Client: The target is antibiotic biosynthesis monooxygenase: MIFIAVRFDVRPEHSDNWLTLVDDFTRATRNEPGNLFYDWSRSVDDPNKYTLLEAFADAEAGAAHVASEHFKAGMDTLAGAIAKTPEIIHVEVPGQGWSAMAELSPRP

The starting design is a 91-residue minibinder: SAAERLRRELERLIEEFVEAGEDVEALRRVVDKALATMERYLRRGELTAREVKKIGAKFGLLAHRRNMDVAYEFFDRAEKILERYARLEAR

Computed backbone of the complex, before any changes:
């Protein structure tokens, strides 16, 4: 899979409505056949920081994502809302999405 | 195999793409080489349009990480080449 983590510094005036701003992009990405997951999280330490965890089945799925109209529209929307260039980790690794963490289960 | 040879050729071109830095004309020359290489395997019948699309996708994805606009030129031109050969294969 292609595994991607992105750290965003969002302008304060956009931080509380960030998920609304990216909703079309998020929904369209999750509808791609090759998208394995696309998960937003907000930092508990800084309300202006968001992390995106995403994965695509292979390089063809990743290429389809970055070539899509919703990716191009998403980049245009994000450019108006971020405070600086996002930081990214982009790797190809074995596996297909999340696995169960066998070491830990919830107590009844 | 033909797939492994194409992968290695495109991997070398990714290295050339990274080495070209911000020189847009050099980046475009690498894209020209990548497309010519992909089409050579199609023209010779060594790989199908689907196989070349899958292998060429890695070049496009990694190029996009370096220069988005030049990578879109690759994607647009590659799509036209792949569609032409896919139609020929469907006969």
């Amino acid at each position: 899979m292609i595994f991607i983590a992105v750290r965003f510094d969002v302008r304060p005036e956009h931080s509380d409505n960030w998920l609304t701003l990216v909703d079309d992009f998020t929904r369209a990405t999750r509808n791609e056949p090759g998208n394995l997951f696309y998960d937003w999280s907000r930092s508990v330490d800084d309300p202006n920081k968001y992390t995106l965890l995403e994965a695509f089945a292979d390089a063809e799925a990743g290429a389809a994502h970055v070539a899509s109209e919703h990716f191009k529209a998403g980049m245009d929307t994000l450019a108006g809302a971020i405070a600086k260039t996002p930081e990214i980790i982009h790797v190809e690794v074995p596996g297909q999405g999340w696995s169960a963490m066998a070491e830990l289960s919830p107590r009844p | 195999s033909a797939a492994e040879r194409l992968r290695r050729e495109l991997e070398r071109l990714i290295e050339e793409f990274v080495e070209a830095g911000e020189d847009v004309e050099a980046l475009r020359r690498v894209v020209d080489k990548a497309l010519a290489t992909m089409e050579r395997y199609l023209r010779r019948g060594e790989l199908t349009a689907r196989e070349v699309k899958k292998i060429g996708a890695k070049f496009g994805l990694l190029a996009h990480r370096r220069n988005m606009d030049v990578a879109y030129e690759f994607f647009d031109r590659a799509e036209k080449i792949l569609e032409r050969y896919a139609r020929l294969e469907a006969r």

How does it sit?

Consultant: Its third and fourth helices face the target. Binder Leu61 lies between a target helix and the strand residues Ile2 and His90, while binder His64, Tyr72 and Phe75 join it around target Val66. Binder Lys53 and Lys58 form salt bridges with target Glu60 and Glu92, respectively. None of these binders has been made or tested, so structures and outcomes alike are computed.

Client: Take alanine in place of Leu61 and phenylalanine in place of Tyr72. The leucine touches target Ile2, Ala59, Gly62, Val66 and His90; the tyrosine touches target Val66 and Lys72 and hydrogen-bonds to the Val66 backbone. Any binding benefit?

Consultant: None. It's a large predicted liability, with no reliable bound pose. Alanine removes most of the leucine's nonpolar bulk and phenylalanine lacks the hydrogen-bonding hydroxyl, so either could be responsible.

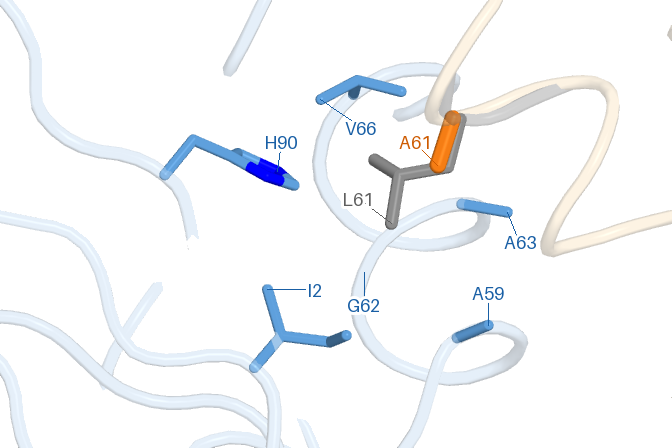
Alanine (orange) in place of Leu61 (gray), overlaid on the earlier pose, with target residues including Ile2, Val66 and His90 in blue. These views use one predicted model apiece and draw its polar contacts as dashes; some don't hold up in repeat predictions, and the text doesn't count them.

Client: Is binding enhanced by methionine in place of Leu61, lysine in place of Tyr72 and glutamine in place of Phe75? All three originals touch target Val66, and Phe75 also meets target Ala63 and Ala67.

Consultant: No, predicted binding is greatly diminished, and no convincing pose emerges. Trading two rings for flexible polar side chains probably leaves that nonpolar patch poorly covered.

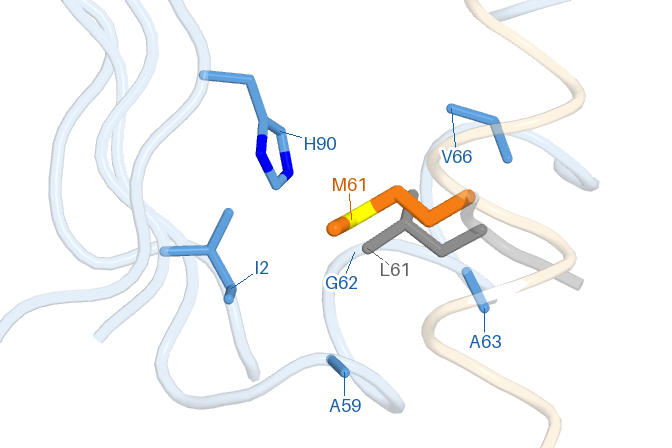
Methionine in place of Leu61, near target Ile2, Ala59 and Val66.

Client: Lys53 pairs with target Glu60, and binder Ala57 rests against it. Which direction does affinity move with phenylalanine in place of Lys53 and valine in place of Ala57?

Consultant: Steeply downward in the prediction, leaving the binder's placement uncertain. Phenylalanine cannot form the salt bridge, and branched valine may crowd a close approach.

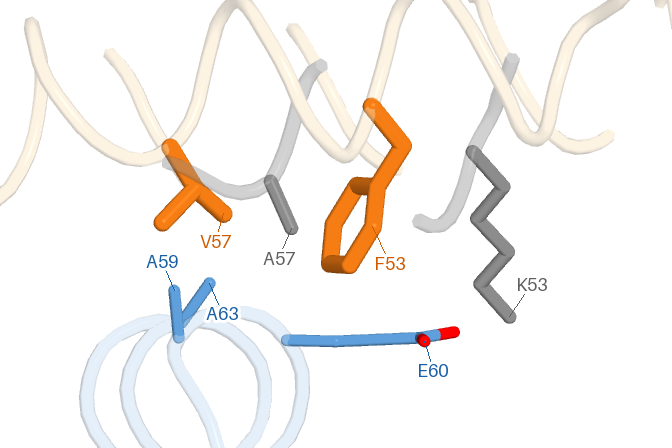
Valine in place of Ala57 and phenylalanine in place of Lys53, with target Ala59, Glu60 and Ala63.

Client: Describe binding with tyrosine in place of Lys54, arginine in place of Lys58 and asparagine in place of Arg65. Lys54 grazes target Glu60, Lys58 meets target Ala59 and Glu92, and Arg65 leans on target His90.

Consultant: It is predicted to bind far more weakly than the starting design, without a dependable pose. Asparagine may be too short to reach His90, though the three effects can't be separated.

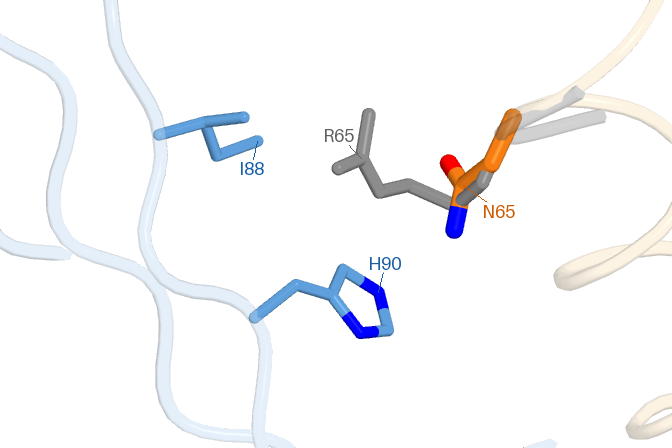
Asparagine in place of Arg65, overlaid on the earlier pose beside target Ile88 and His90.

Client: Consider valine in place of Leu61 and tyrosine in place of Phe75, both contacts of target Val66. Does that reduce affinity?

Consultant: Yes, predicted affinity falls sharply, and no clear complex forms. Valine has less reach than leucine, and tyrosine's hydroxyl may be unwelcome on a nonpolar surface.

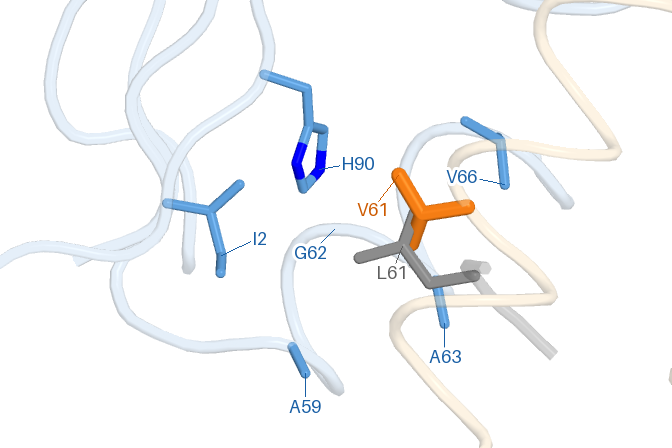
Valine in place of Leu61, with target Ile2, Gly62 and Val66.

Client: Would glutamine in place of Arg65 and lysine in place of Tyr72 improve our hit? The arginine contacts target His90, and the tyrosine target Val66 and Lys72.

Consultant: No, a major predicted setback, with the pose unresolved. The new lysine gives up the ring's packing and might repel the target's own Lys72.

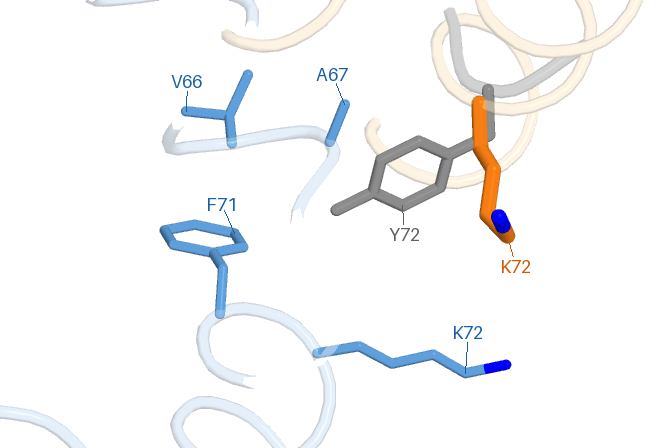
Lysine in place of binder Tyr72, with target Val66, Phe71 and Lys72.

Client: Any benefit from alanine in place of Lys54, isoleucine in place of Arg65 and tyrosine in place of Phe75? The originals respectively skim target Glu60, touch His90 and cover the target helix around Val66.

Consultant: None. Expected binding is far worse, and there are no trustworthy contacts to explain why. The starting design remains the best design so far.

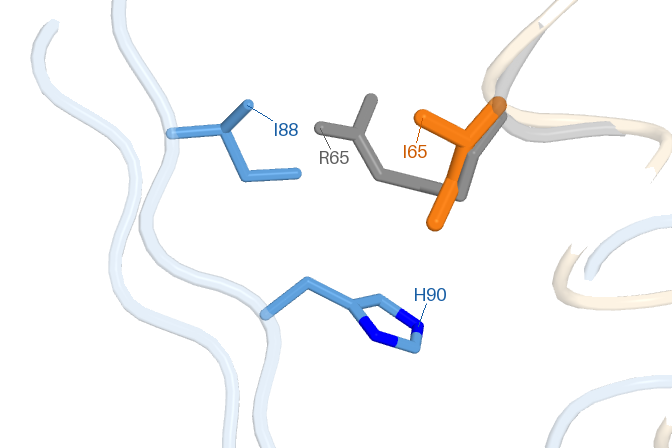
Isoleucine in place of Arg65, overlaid on the earlier pose near target Ile88 and His90.

Client: Is binding enhanced by phenylalanine in place of both His64 and Arg65? The histidine lies against target Val66 and Phe71, the arginine against target His90.

Consultant: Yes, predicted binding is enhanced. Phe64 keeps the histidine's partners, and Phe65 reaches target Ile88 as well as His90. Nonpolar rings plausibly suit these largely hydrophobic surfaces, although neither change can claim the credit alone. Binder Leu61 loses touch with His90, and Phe75 with target Ala67. This becomes the best design so far, and both changes carry forward.

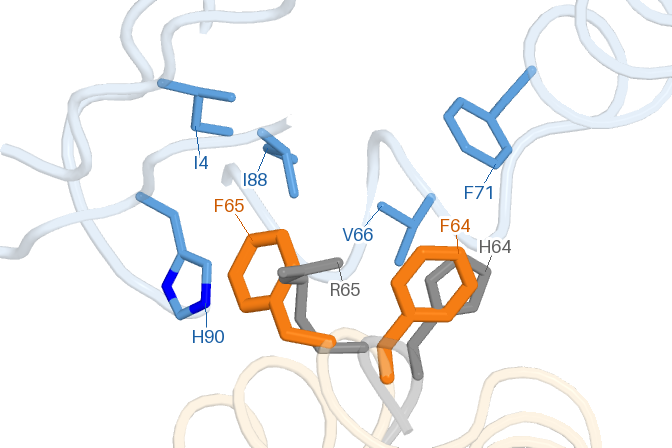
Phenylalanine in place of His64 and Arg65, with target Val66, Phe71, Ile88 and His90.

Client: From there, which way does affinity move with alanine in place of Leu61 and tyrosine in place of both Phe64 and Phe75? All three surround target Val66.

Consultant: Far downward, by prediction, with no settled pose. Shrinking the leucine while adding two hydroxyls probably undermines the hydrophobic cluster.

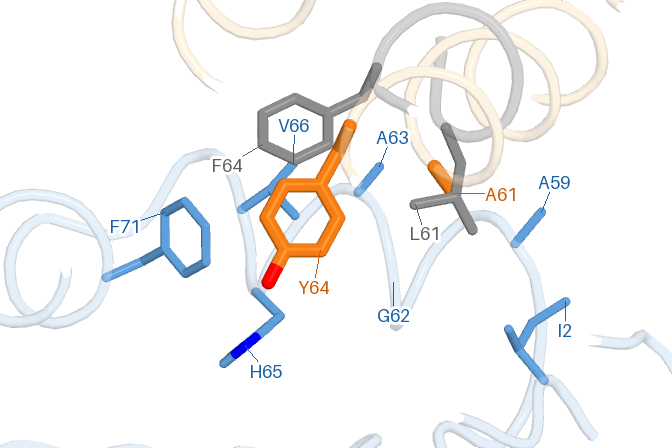
Alanine in place of Leu61 and tyrosine in place of Phe64, with target Ile2, Val66 and Phe71.

Client: Describe the variant with glutamine in place of Lys54 and histidine in place of Ala57. The lysine only brushes target Glu60, while the alanine sits against it.

Consultant: It is expected to bind much more weakly than the best design so far, and can't be placed reliably. As with valine earlier, position 57 may lack room, but neither variant isolates that change.

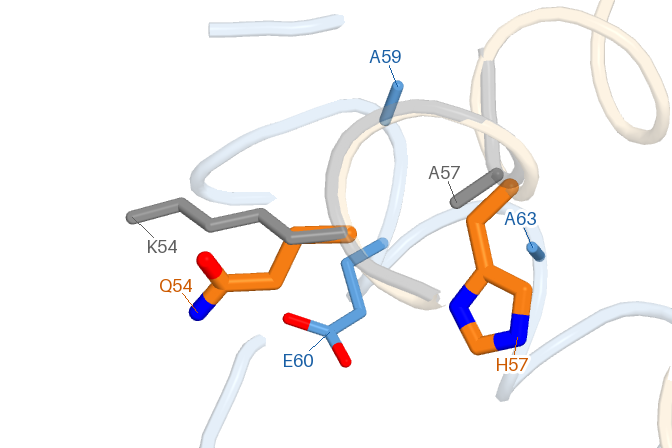
Histidine in place of Ala57 and glutamine in place of Lys54, overlaid on the earlier pose by target Ala59, Glu60 and Ala63.

Client: Is affinity reduced by tryptophan in place of Lys58, leucine in place of Phe65 and aspartate in place of Tyr72? Their current target partners include Glu92, Ile88 and Val66, respectively.

Consultant: Yes, computed affinity drops heavily, and no credible pose remains. Removing a salt bridge and two aromatic contacts together likely costs too much.

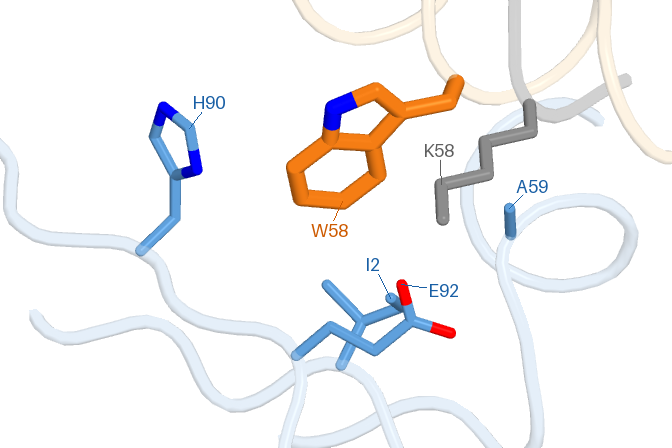
Tryptophan in place of Lys58, with target Ala59, His90 and Glu92.

Client: Would isoleucine in place of Leu61 and methionine in place of Phe75 improve our hit? The leucine now touches target Ile2, Ala59, Gly62 and Val66, and the phenylalanine target Ala63 and Val66.

Consultant: No, a large predicted setback. Ile61 misses Ala59, and the methionine keeps only Val66. Binder Lys58 also loses Ala59, though binder Ala57 picks it up. Both replacements are hydrophobic, which suggests that shape matters here too.

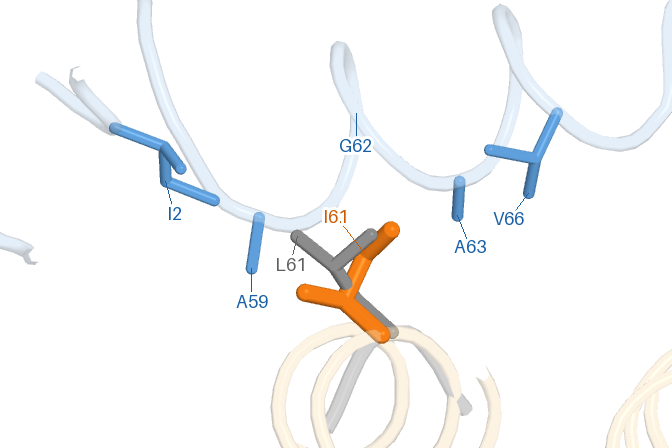
Isoleucine in place of Leu61, with target Ile2, Ala59, Gly62 and Val66.

Client: Any benefit from methionine in place of Leu62, tryptophan in place of Tyr72 and lysine in place of Glu79? Leu62 hardly reaches target His90, Tyr72 holds target Val66 and Lys72, and Glu79 has no lasting target contact.

Consultant: Yes, a predicted benefit. Trp72 retains the hydrogen bond to the Val66 backbone and the Lys72 contact, while its packing shifts from Val66 to target Phe71. Binder Phe75 regains target Ala67. The indole, a broad ring system with a hydrogen-bond donor, is a plausible contributor since Met62 and Lys79 make no steady target contact, but its effect isn't isolated. All three changes carry forward into the new best design so far.

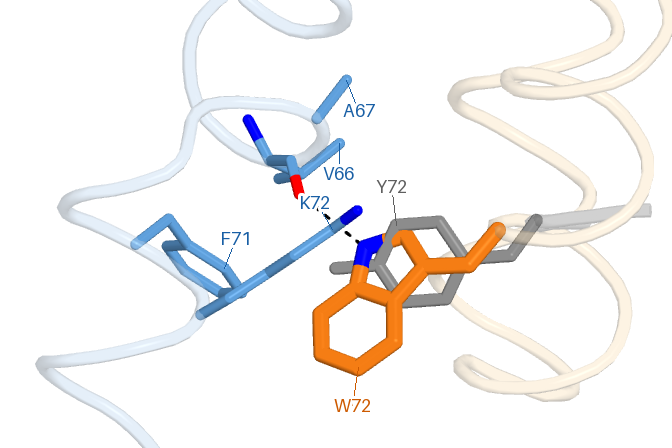
Tryptophan in place of Tyr72, with target Val66, Ala67, Phe71 and Lys72.

Client: Is binding enhanced by arginine in place of Glu15, alanine in place of Gly56 and glutamate in place of Arg84? None of the originals consistently touches the target.

Consultant: No, predicted binding is essentially unaltered. The replacements also stay off the target. Binder Met68 gains contact with target Met75 to no evident advantage, and the changes aren't kept.

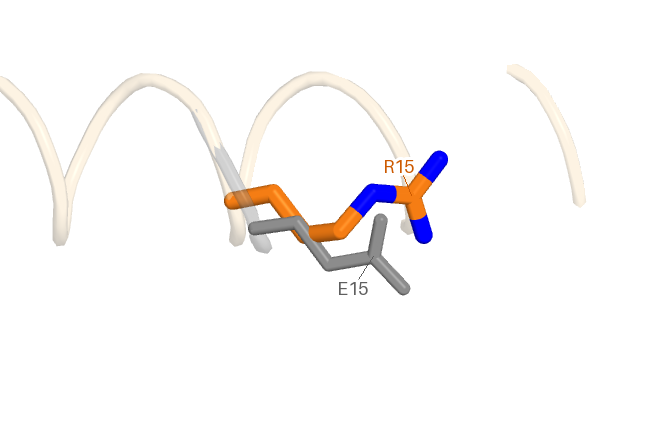
Arginine in place of Glu15, with no target residue close enough to show.

Client: Which direction does affinity move with just arginine in place of Glu15 and alanine in place of Gly56, both outside the contact surface?

Consultant: Nowhere; predicted affinity stays about level. Binder Met68 again meets target Met75, and neither new residue engages the target. The change at 84 therefore doesn't seem to mask a gain, and this pair is also left behind.

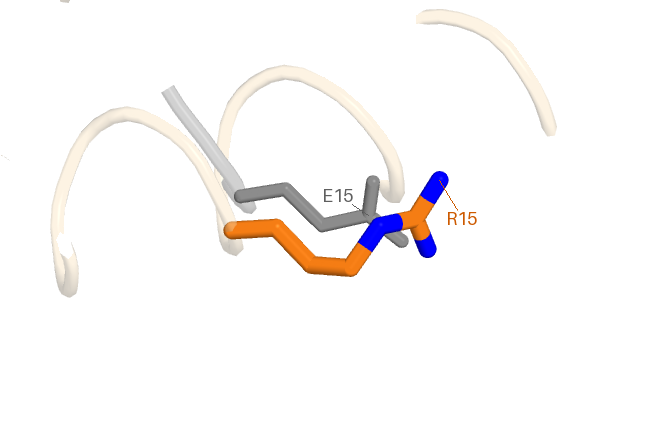
Arginine in place of Glu15, without any target residue nearby.

Client: Describe binding with methionine in place of Leu61 and glutamate in place of Asp76. The leucine spans target Ile2 and the target helix, while the aspartate just grazes target Lys72.

Consultant: It is modelled to bind more weakly than the best design so far. Glu76 gains a salt bridge with Lys72, and binder Lys53 regains one with target Glu60, but Met61 trades Ile2 for target Ala63. Target Ala59 also loses binder Lys58 and gains Ala57. Losing the strand contact at Ile2 may outweigh the extra charge pairs, which often contribute little when exposed to water.

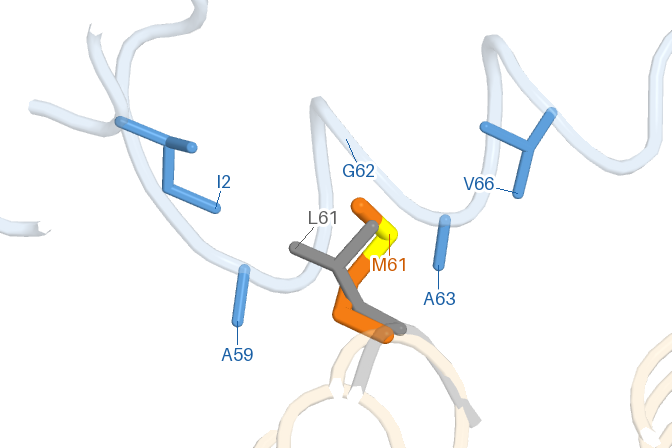
Methionine in place of Leu61, with target Ile2, Ala63 and Val66.

Client: Do valine in place of Phe64 and leucine in place of Phe65 reduce affinity? The first ring covers target Val66 and Phe71, the second target Ile88 and His90.

Consultant: Yes, expected affinity decreases greatly, with no well-defined pose. The smaller aliphatic side chains probably can't match the rings' reach and flat faces.

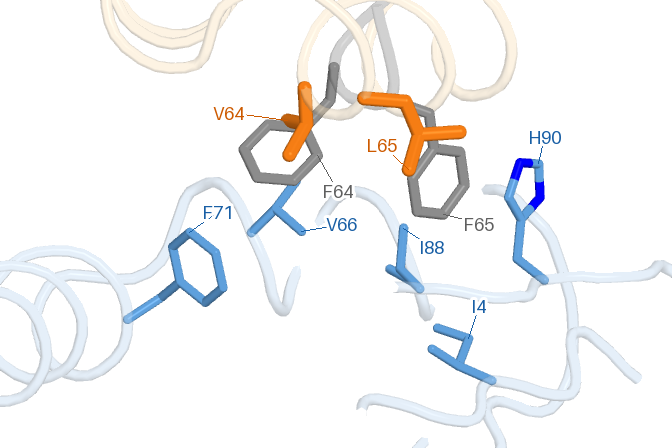
Valine in place of Phe64 and leucine in place of Phe65, with target Val66, Phe71, Ile88 and His90.

Client: Which design is best overall?

Consultant: The one carrying Met62, Phe64, Phe65, Trp72 and Lys79. It is predicted to bind better than the start, with a confidently modelled interface. Its sequence is: SAAERLRRELERLIEEFVEAGEDVEALRRVVDKALATMERYLRRGELTAREVKKIGAKFGLMAFFRNMDVAWEFFDRAKKILERYARLEAR

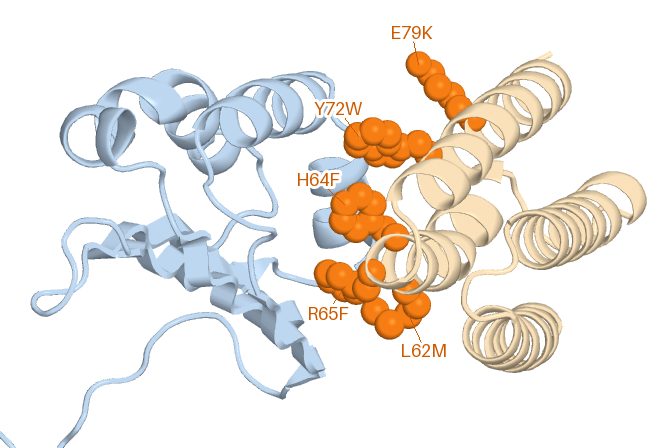
The whole final complex, with the target pale blue, the binder pale orange and side chains that differ from the start as orange spheres.

Client: What does this target want from a binder?

Consultant: The predictions favor a closely fitted hydrophobic face covering target Val66 and the neighbouring strands. On the binder, that means leucine at 61 to reach target Ile2, phenylalanine at 64 for target Val66 and Phe71, and phenylalanine at 65 for target Ile88 and His90. Position 72 suits an aromatic donor such as tryptophan, hydrogen-bonded to the Val66 backbone, and 75 suits phenylalanine over target Ala63, Val66 and Ala67. Alongside these, the favored design keeps a small Ala57 against target Glu60 and Lys58 paired with target Glu92.

The changes come in groups, so rules for single positions are inferences. Still, the predictions argue against replacing Leu61 even with similar residues, enlarging Ala57, adding a hydroxyl at 75, or removing the rings at 64, 65, 72 and 75. Extra salt bridges don't appear to make up for poorer packing.